# Designing a nanobody against a Bacillales ChsH2 C-terminal OB-fold domain-containing protein

Target sequence: MAMVQVYECTQCEKKFAQQKWICPKCKNTEFHIKEVSGEGKVFSFTTIHVSSQEFSHLTPYSVALVDLQDGVRLTGRIMEKVEINDKVKCISNEDNTFVFEKISGIAGN

Starting nanobody: QVQLQESGGGLVQAGGSLRLSCAASGSISADSVEGWYRQAPGKEREFVAAIILRVITKYADSVKGRFTISRDNAKNTVYLQMNSLKPEDTAVYYCAVMDLLNPERTYWGQGTQVTVSS

The predicted pose of the binder on its target:
Amino acid sequence: MAMVQVYECTQCEKKFAQQKWICPKCKNTEFHIKEVSGEGKVFSFTTIHVSSQEFSHLTPYSVALVDLQDGVRLTGRIMEKVEINDKVKCISNEDNTFVFEKISGIAGN
Amino acid sequence: QVQLQESGGGLVQAGGSLRLSCAASGSISADSVEGWYRQAPGKEREFVAAIILRVITKYADSVKGRFTISRDNAKNTVYLQMNSLKPEDTAVYYCAVMDLLNPERTYWGQGTQVTVSS
Repeated sequence: MAMVQVYECTQCEKKFAQQKWICPKCKNTEFHIKEVSGEGKVFSFTTIHVSSQEFSHLTPYSVALVDLQDGVRLTGRIMEKVEINDKVKCISNEDNTFVFEKISGIAGN
Repeated sequence: QVQLQESGGGLVQAGGSLRLSCAASGSISADSVEGWYRQAPGKEREFVAAIILRVITKYADSVKGRFTISRDNAKNTVYLQMNSLKPEDTAVYYCAVMDLLNPERTYWGQGTQVTVSS
């Protein structure tokens, strides 16, 4: 599991996935960089399908808003079918590209 | 624009191993699929293996446990390690790169022949 870097307001401790110049909650202008758990839940998603027969094994590809356990919402990529509220974990965060996979609560058959 | 060059094909006895390479010229987005397909005489091209988003691997059932796909980010090169080769693996192997955000931008290599003798 990859950790996620977030920006934490030094005054009210609200966390954001993207750098902010002014905290929208308390108007403070200073932030810490902090690492948090990459575990979260799918808030919303959109699915991209490739219709060619040669690439059908590689879909669906989803772009999702993911709510991390610490309350941060970020955009990620998920190479499997997802639903709202599915539990997911971050597996890569290179180049500000977040990749998630579903957390299985059930052992495979 | 991306150009792909396969290498490493050849003739090998059943049970043997080969390693295919696919070197890419040009920039490949992180939102990509980099994979291998193969085509035997008289058959349609079929999926073999892929690396998706540079981190997720997928394999056709016929090659699981025998083939391993990997990527060298510094060399912009994808490898297919083929172990325990069977005559049924005989085919022309193609590497392909697809942009997940623009799937019409798919690039194919020229192909490399793999021949497995019994």

The site on this OB-fold protein includes a short helix carrying His57 and Leu58, the strand residues Ile48, Tyr61, Arg77, Ile91, Ser92 and Val99, and loops bearing Val50, Phe55, Met79 and the acidic Glu54, Glu94 and Asp95.

All structures and binding effects here are computed, not measured. Numbering is sequential along each chain and follows no antibody scheme, and residues belong to the binder unless marked as the target's. The starting nanobody cannot be placed on the target with confidence.

## Ile55, Gln58 and Gln98

The first mutant has isoleucine in place of Val55 and glutamine in place of Lys58, both in CDR2, plus glutamine in place of Met98 in CDR3. Computed binding goes down. Neither design has a reliable pose, so contacts cannot explain the drop.

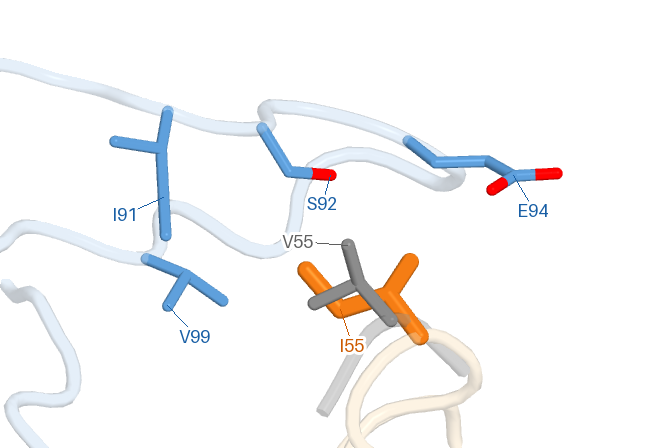
Isoleucine (orange) in place of Val55 (gray), with target Ile91, Ser92, Glu94 and Val99 (blue). These views use one predicted model apiece and draw its polar contacts as dashes; some don't hold up in repeat predictions, and the text doesn't count them.

## Trp31, Tyr53 and Leu55

Tryptophan goes in place of Asp31 in CDR1, with tyrosine in place of Leu53 and leucine in place of Val55 in CDR2. This mutant is expected to be a weaker binder than the start. Its placement is also uncertain, leaving the cause open.

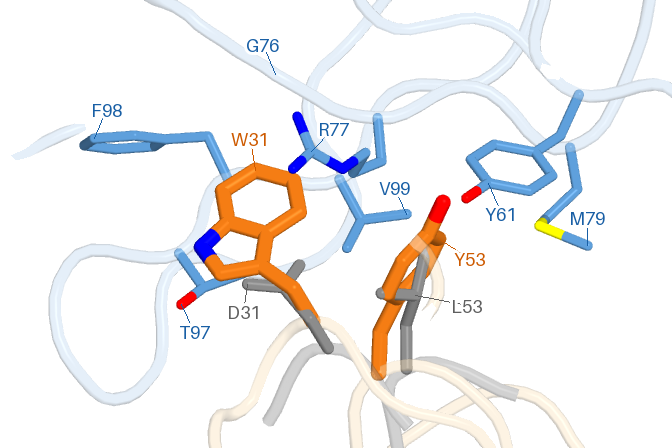
Tryptophan in place of Asp31 and tyrosine in place of Leu53, with target Tyr61, Arg77, Met79 and Val99.

## His55

Histidine in place of Val55 puts a polar ring where a small hydrophobic side chain sits. Computed binding stays about level, and no dependable pose emerges. The starting sequence remains the best design so far.

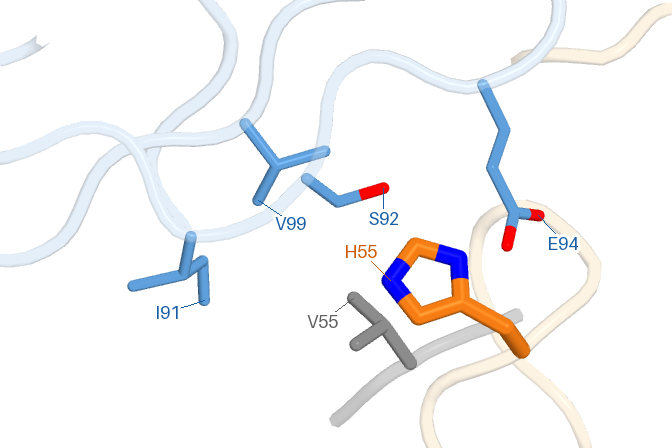
Histidine in place of Val55, with target Ile91, Ser92, Glu94 and Val99.

## Leu98

Leucine in place of Met98 trades a flexible CDR3 side chain for a branched one. Computed binding hardly moves. Leu98 is modelled against target Val50 and Phe55, a reasonable hydrophobic match, but the replacement is not carried forward.

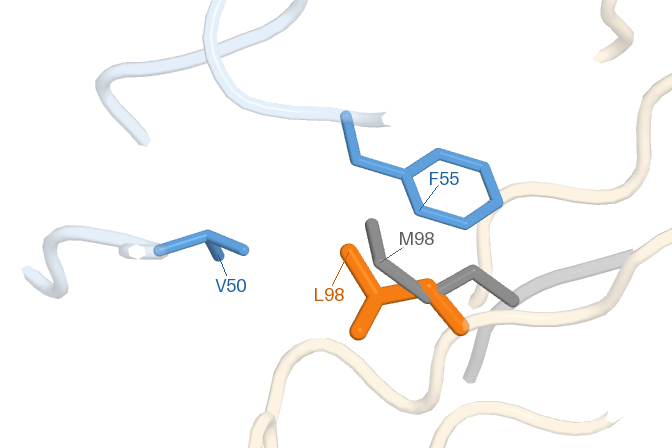
Leucine in place of Met98, with target Val50 and Phe55.

## Phe53

This mutant has phenylalanine in place of Leu53, whose partners in the starting design are unknown. Computed binding goes up sharply, making this the best design so far.

Phe53 lies among target Tyr61, Arg77, Met79 and Val99. Its broad, nonpolar ring probably fills this patch better than leucine and gives CDR2 an anchor.

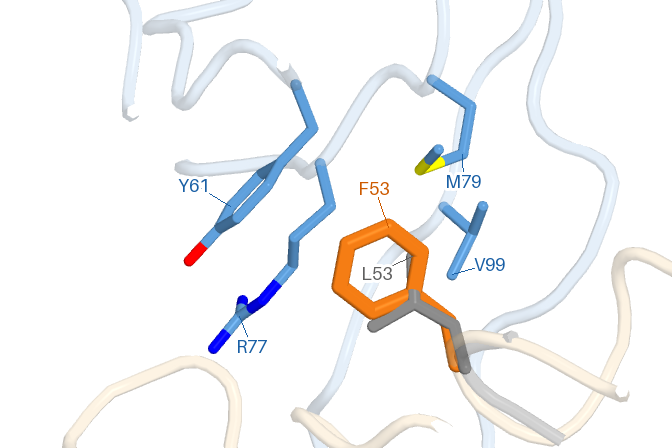
Phenylalanine in place of Leu53, with target Tyr61, Arg77, Met79 and Val99.

## Arg58

On the Phe53 design, arginine goes in place of Lys58, which rests against target Leu58. Computed binding is essentially unchanged, and lysine stays. Arginine keeps the same charge and partner, and a new contact between framework Tyr37 and target Glu54 brings no evident benefit.

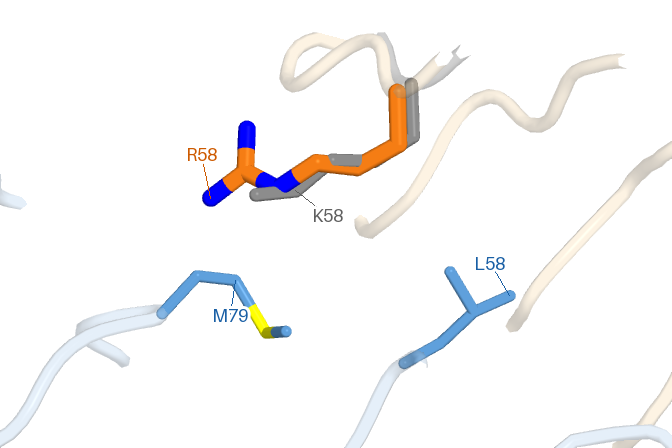
Arginine in place of Lys58, with target Leu58 and Met79.

## His54 and Ser55

Here histidine stands in place of Arg54, which forms a salt bridge with target Asp95, and serine in place of Val55, which touches target Ile91, Ser92 and Val99. Computed binding falls steeply.

The pose is no longer reliable. Losing the charge pair, the hydrophobic cover over the target's strands, or both could be responsible.

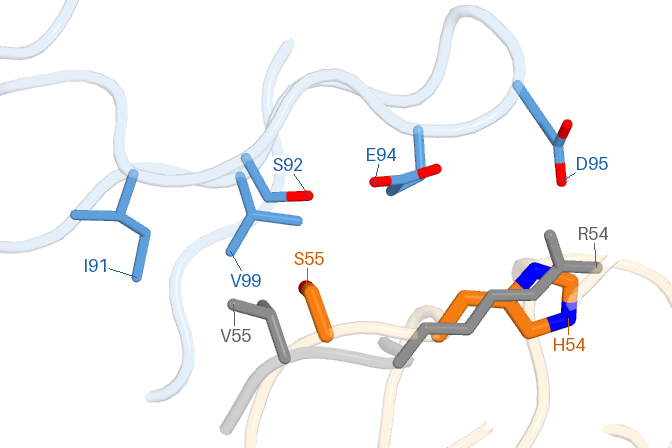
Histidine in place of Arg54 and serine in place of Val55, with target Ile91, Glu94, Asp95 and Val99.

## Arg58, Ile100 and Val103

Arginine in place of Lys58 now accompanies two CDR3 replacements, isoleucine in place of Leu100 and valine in place of Pro103. The old residues touch target Leu58, Tyr61 and Val50, respectively. The mutant is expected to be a stronger binder, and all three replacements are kept.

Arg58 hydrogen-bonds to the backbone of target His57 and Met79 and leans on that methionine. Ile100 reaches target Leu58 and Met79 as well as Tyr61, while Val103 adds target Phe55. Elsewhere, Ala30 meets target Glu94 and Asp95, although Tyr37 and Asn73 each give up a hydrogen bond. Since Arg58 alone changes little, broader CDR3 packing is a likely contributor, perhaps together with the arginine.

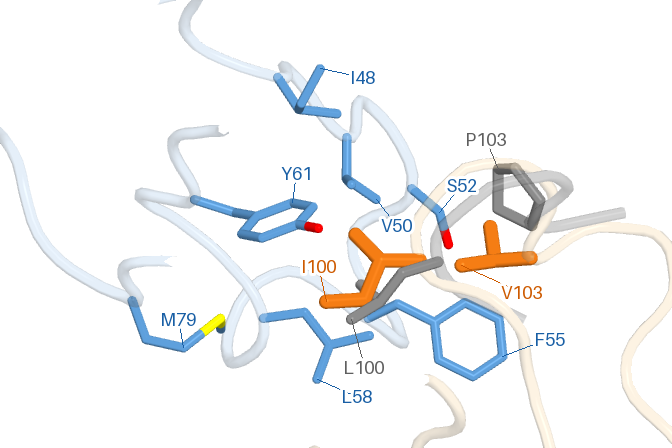
Isoleucine in place of Leu100 and valine in place of Pro103, with target Val50, Phe55, Leu58, Tyr61 and Met79.

## Lys54, Leu58 and Asp100

Lysine goes in place of Arg54, now paired with target Glu94 and Asp95, leucine in place of the backbone-binding Arg58, and aspartate in place of Ile100, which covers target Leu58, Tyr61 and Met79. Computed binding drops a long way.

The nanobody loses its defined placement. Leucine cannot make arginine's side-chain hydrogen bonds, and aspartate would bring charge onto a hydrophobic patch, but any of the three replacements may contribute.

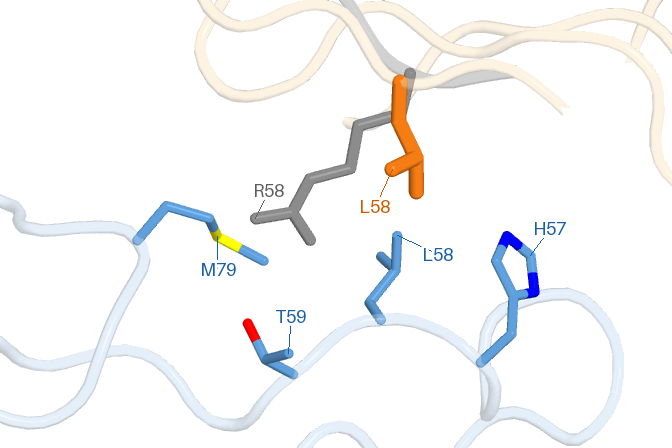
Leucine in place of Arg58, with target His57, Leu58, Thr59 and Met79.

## Ile31, Tyr54 and Leu55

This mutant carries isoleucine in place of Asp31, tyrosine in place of Arg54 and leucine in place of Val55. Asp31 pairs with target Arg77, Arg54 with the target's acidic loop, and Val55 sits on the adjoining strands. A much weaker binder is expected.

Ile31 touches target Thr97, Tyr54 finds no lasting partner, and Leu55 retains only target Ile91. The missing salt bridges plausibly matter, along with the reduced packing.

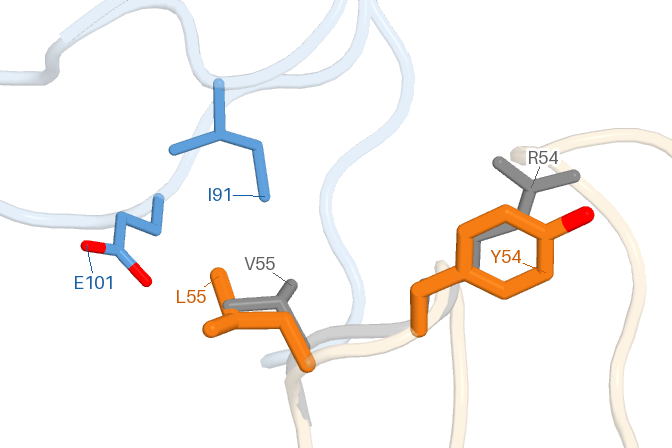
Tyrosine in place of Arg54 and leucine in place of Val55, with target Ile91 and Glu101 and the old binder overlaid on the new pose.

## Lys54 and Val56

Lysine in place of Arg54, the partner of target Glu94 and Asp95, comes with valine in place of Ile56, which contacts target Met79 and Ile91. Computed binding goes down sharply.

Lys54 pairs only with target Glu94, and Val56 reaches only target Met79. Both replacements are conservative, so arginine's broad charged group, isoleucine's extra carbon, or both seem important to the fit.

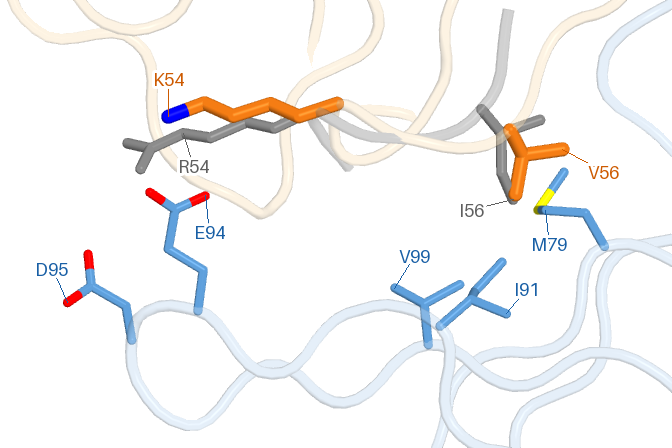
Lysine in place of Arg54 and valine in place of Ile56, with target Met79, Ile91, Glu94 and Asp95.

## His50 and Ile55

In CDR2, histidine goes in place of Ala50, which only grazes target His57, and isoleucine in place of Val55, on target Ile91, Ser92 and Val99. Computed binding goes down.

Ile55 keeps valine's partners. His50 meets target Leu58, while Ile52 loses that contact and Tyr37 loses target His57. The larger histidine may displace its neighbours, though its effect is not isolated.

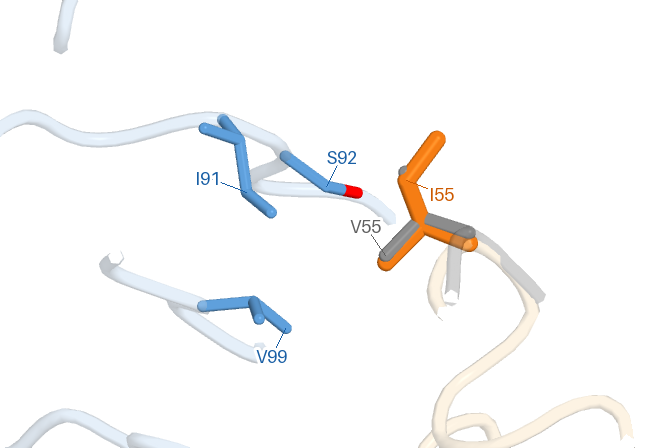
Isoleucine in place of Val55, with target Ile91, Ser92 and Val99.

## Val56 and Pro106

Valine stands in place of Ile56, which spans target Met79 and Ile91, and proline in place of CDR3 Thr106, which just brushes target Phe55. The result is expected to be a far weaker binder.

Pro106 settles against target Phe55, but Val56 again misses target Ile91, and Arg54 loses target Glu94. Both Val56 mutants fare badly, which suggests that isoleucine's reach matters, although proline could also strain the backbone.

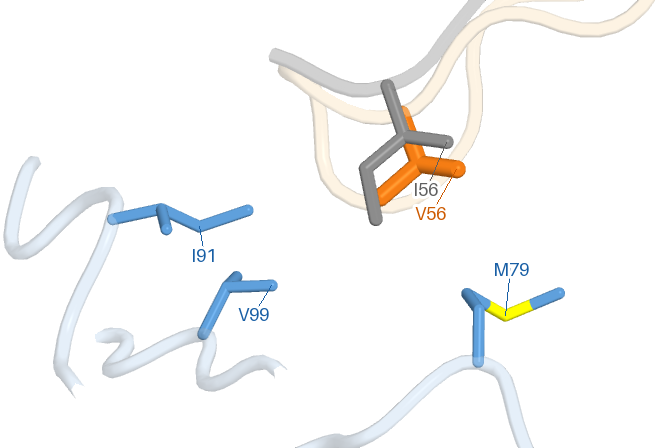
Valine in place of Ile56, with target Met79, Ile91 and Val99.

## Leu98 and Met101

The best design so far still carries Phe53, Arg58, Ile100 and Val103. It receives leucine in place of Met98, which touches target Phe55 and Leu58, and methionine in place of Leu101, which touches target Ile48. Computed binding goes up, and both replacements are kept.

Leu98 contacts only target Phe55, and Met101 stays on target Ile48, so the contacts do not explain the gain. Leu98 alone is neutral in the starting sequence, but that different setting cannot assign the credit here.

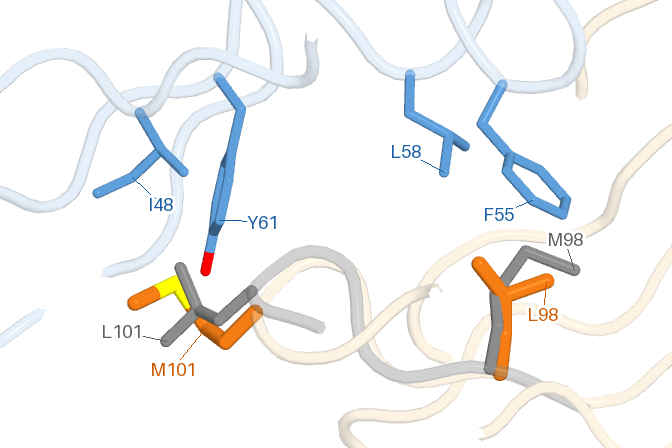
Leucine in place of Met98 and methionine in place of Leu101, with target Ile48, Phe55, Leu58 and Tyr61.

## Tyr53, Asn58 and Ile98

Tyrosine goes in place of Phe53, on the patch around target Tyr61, asparagine in place of Arg58, bonded to target His57 and Met79, and isoleucine in place of Leu98, on target Phe55. Computed binding falls heavily.

Tyr53 loses target Tyr61 and Asn58 loses target Met79, although Ile98 adds target Leu58. The hydroxyl may fit the patch poorly, and asparagine is probably too short to bridge both backbone sites.

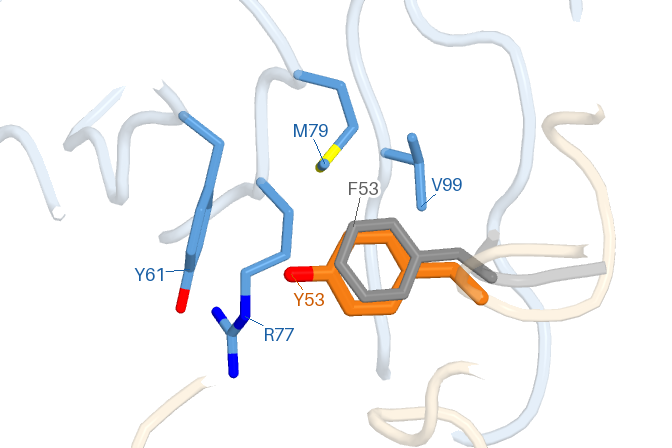
Tyrosine in place of Phe53, with target Tyr61, Arg77, Met79 and Val99.

## Leu53 and Gln98

This mutant has leucine in place of Phe53, among target Tyr61, Arg77, Met79 and Val99, and glutamine in place of Leu98, against target Phe55. It is expected to bind much more weakly.

Leu53 falls short of target Tyr61, consistent with the earlier gain from phenylalanine. Gln98 still touches target Phe55, but its polar amide may suit that ring less well. Met101 also loses target Ile48.

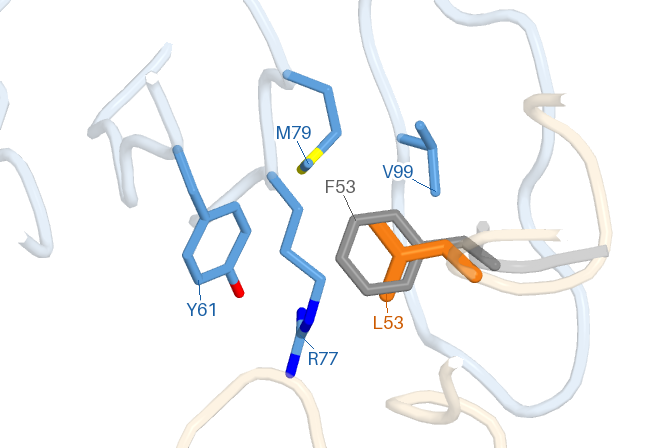
Leucine in place of Phe53, with target Tyr61, Arg77, Met79 and Val99.

## The design and the target's preferences

The best design overall carries Phe53, Arg58, Leu98, Ile100, Met101 and Val103. Its interface is confidently modelled, and it is expected to be a far stronger binder than the start.

Final sequence: QVQLQESGGGLVQAGGSLRLSCAASGSISADSVEGWYRQAPGKEREFVAAIIFRVITRYADSVKGRFTISRDNAKNTVYLQMNSLKPEDTAVYYCAVLDIMNVERTYWGQGTQVTVSS

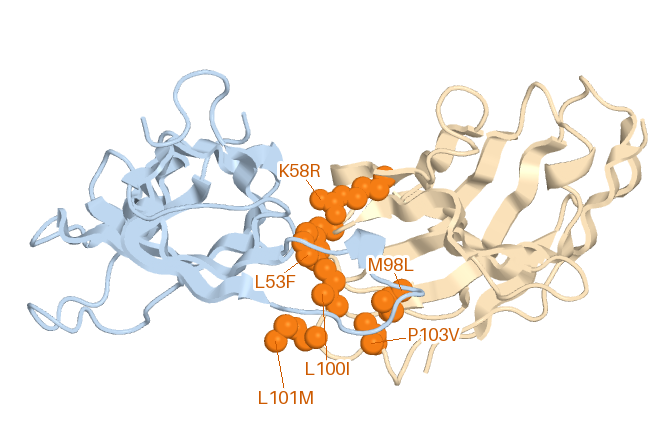
The whole final complex, with the target pale blue, the binder pale orange and side chains that differ from the start as orange spheres.

The predictions most clearly favor phenylalanine at binder position 53, against target Tyr61, Arg77, Met79 and Val99. The other preferences rest on combined replacements and are less certain. They point to Val55 and Ile56 around target Ile91, and to hydrophobic CDR3 side chains at 98, 100, 101 and 103 over target Ile48, Phe55, Leu58, Tyr61 and Met79.

Around this core, the predictions favor Asp31 opposite target Arg77, Arg54 beside target Glu94, and Arg58 reaching the target's backbone. Framework Tyr37, Arg45, Phe47 and Trp108 also meet the target, around its Glu54, Phe55 and His57, but are untested. The predictions disfavor combinations that remove Phe53 or Arg54, shorten Ile56 or Arg58, enlarge Ala50, or put polar side chains at 98 or 100.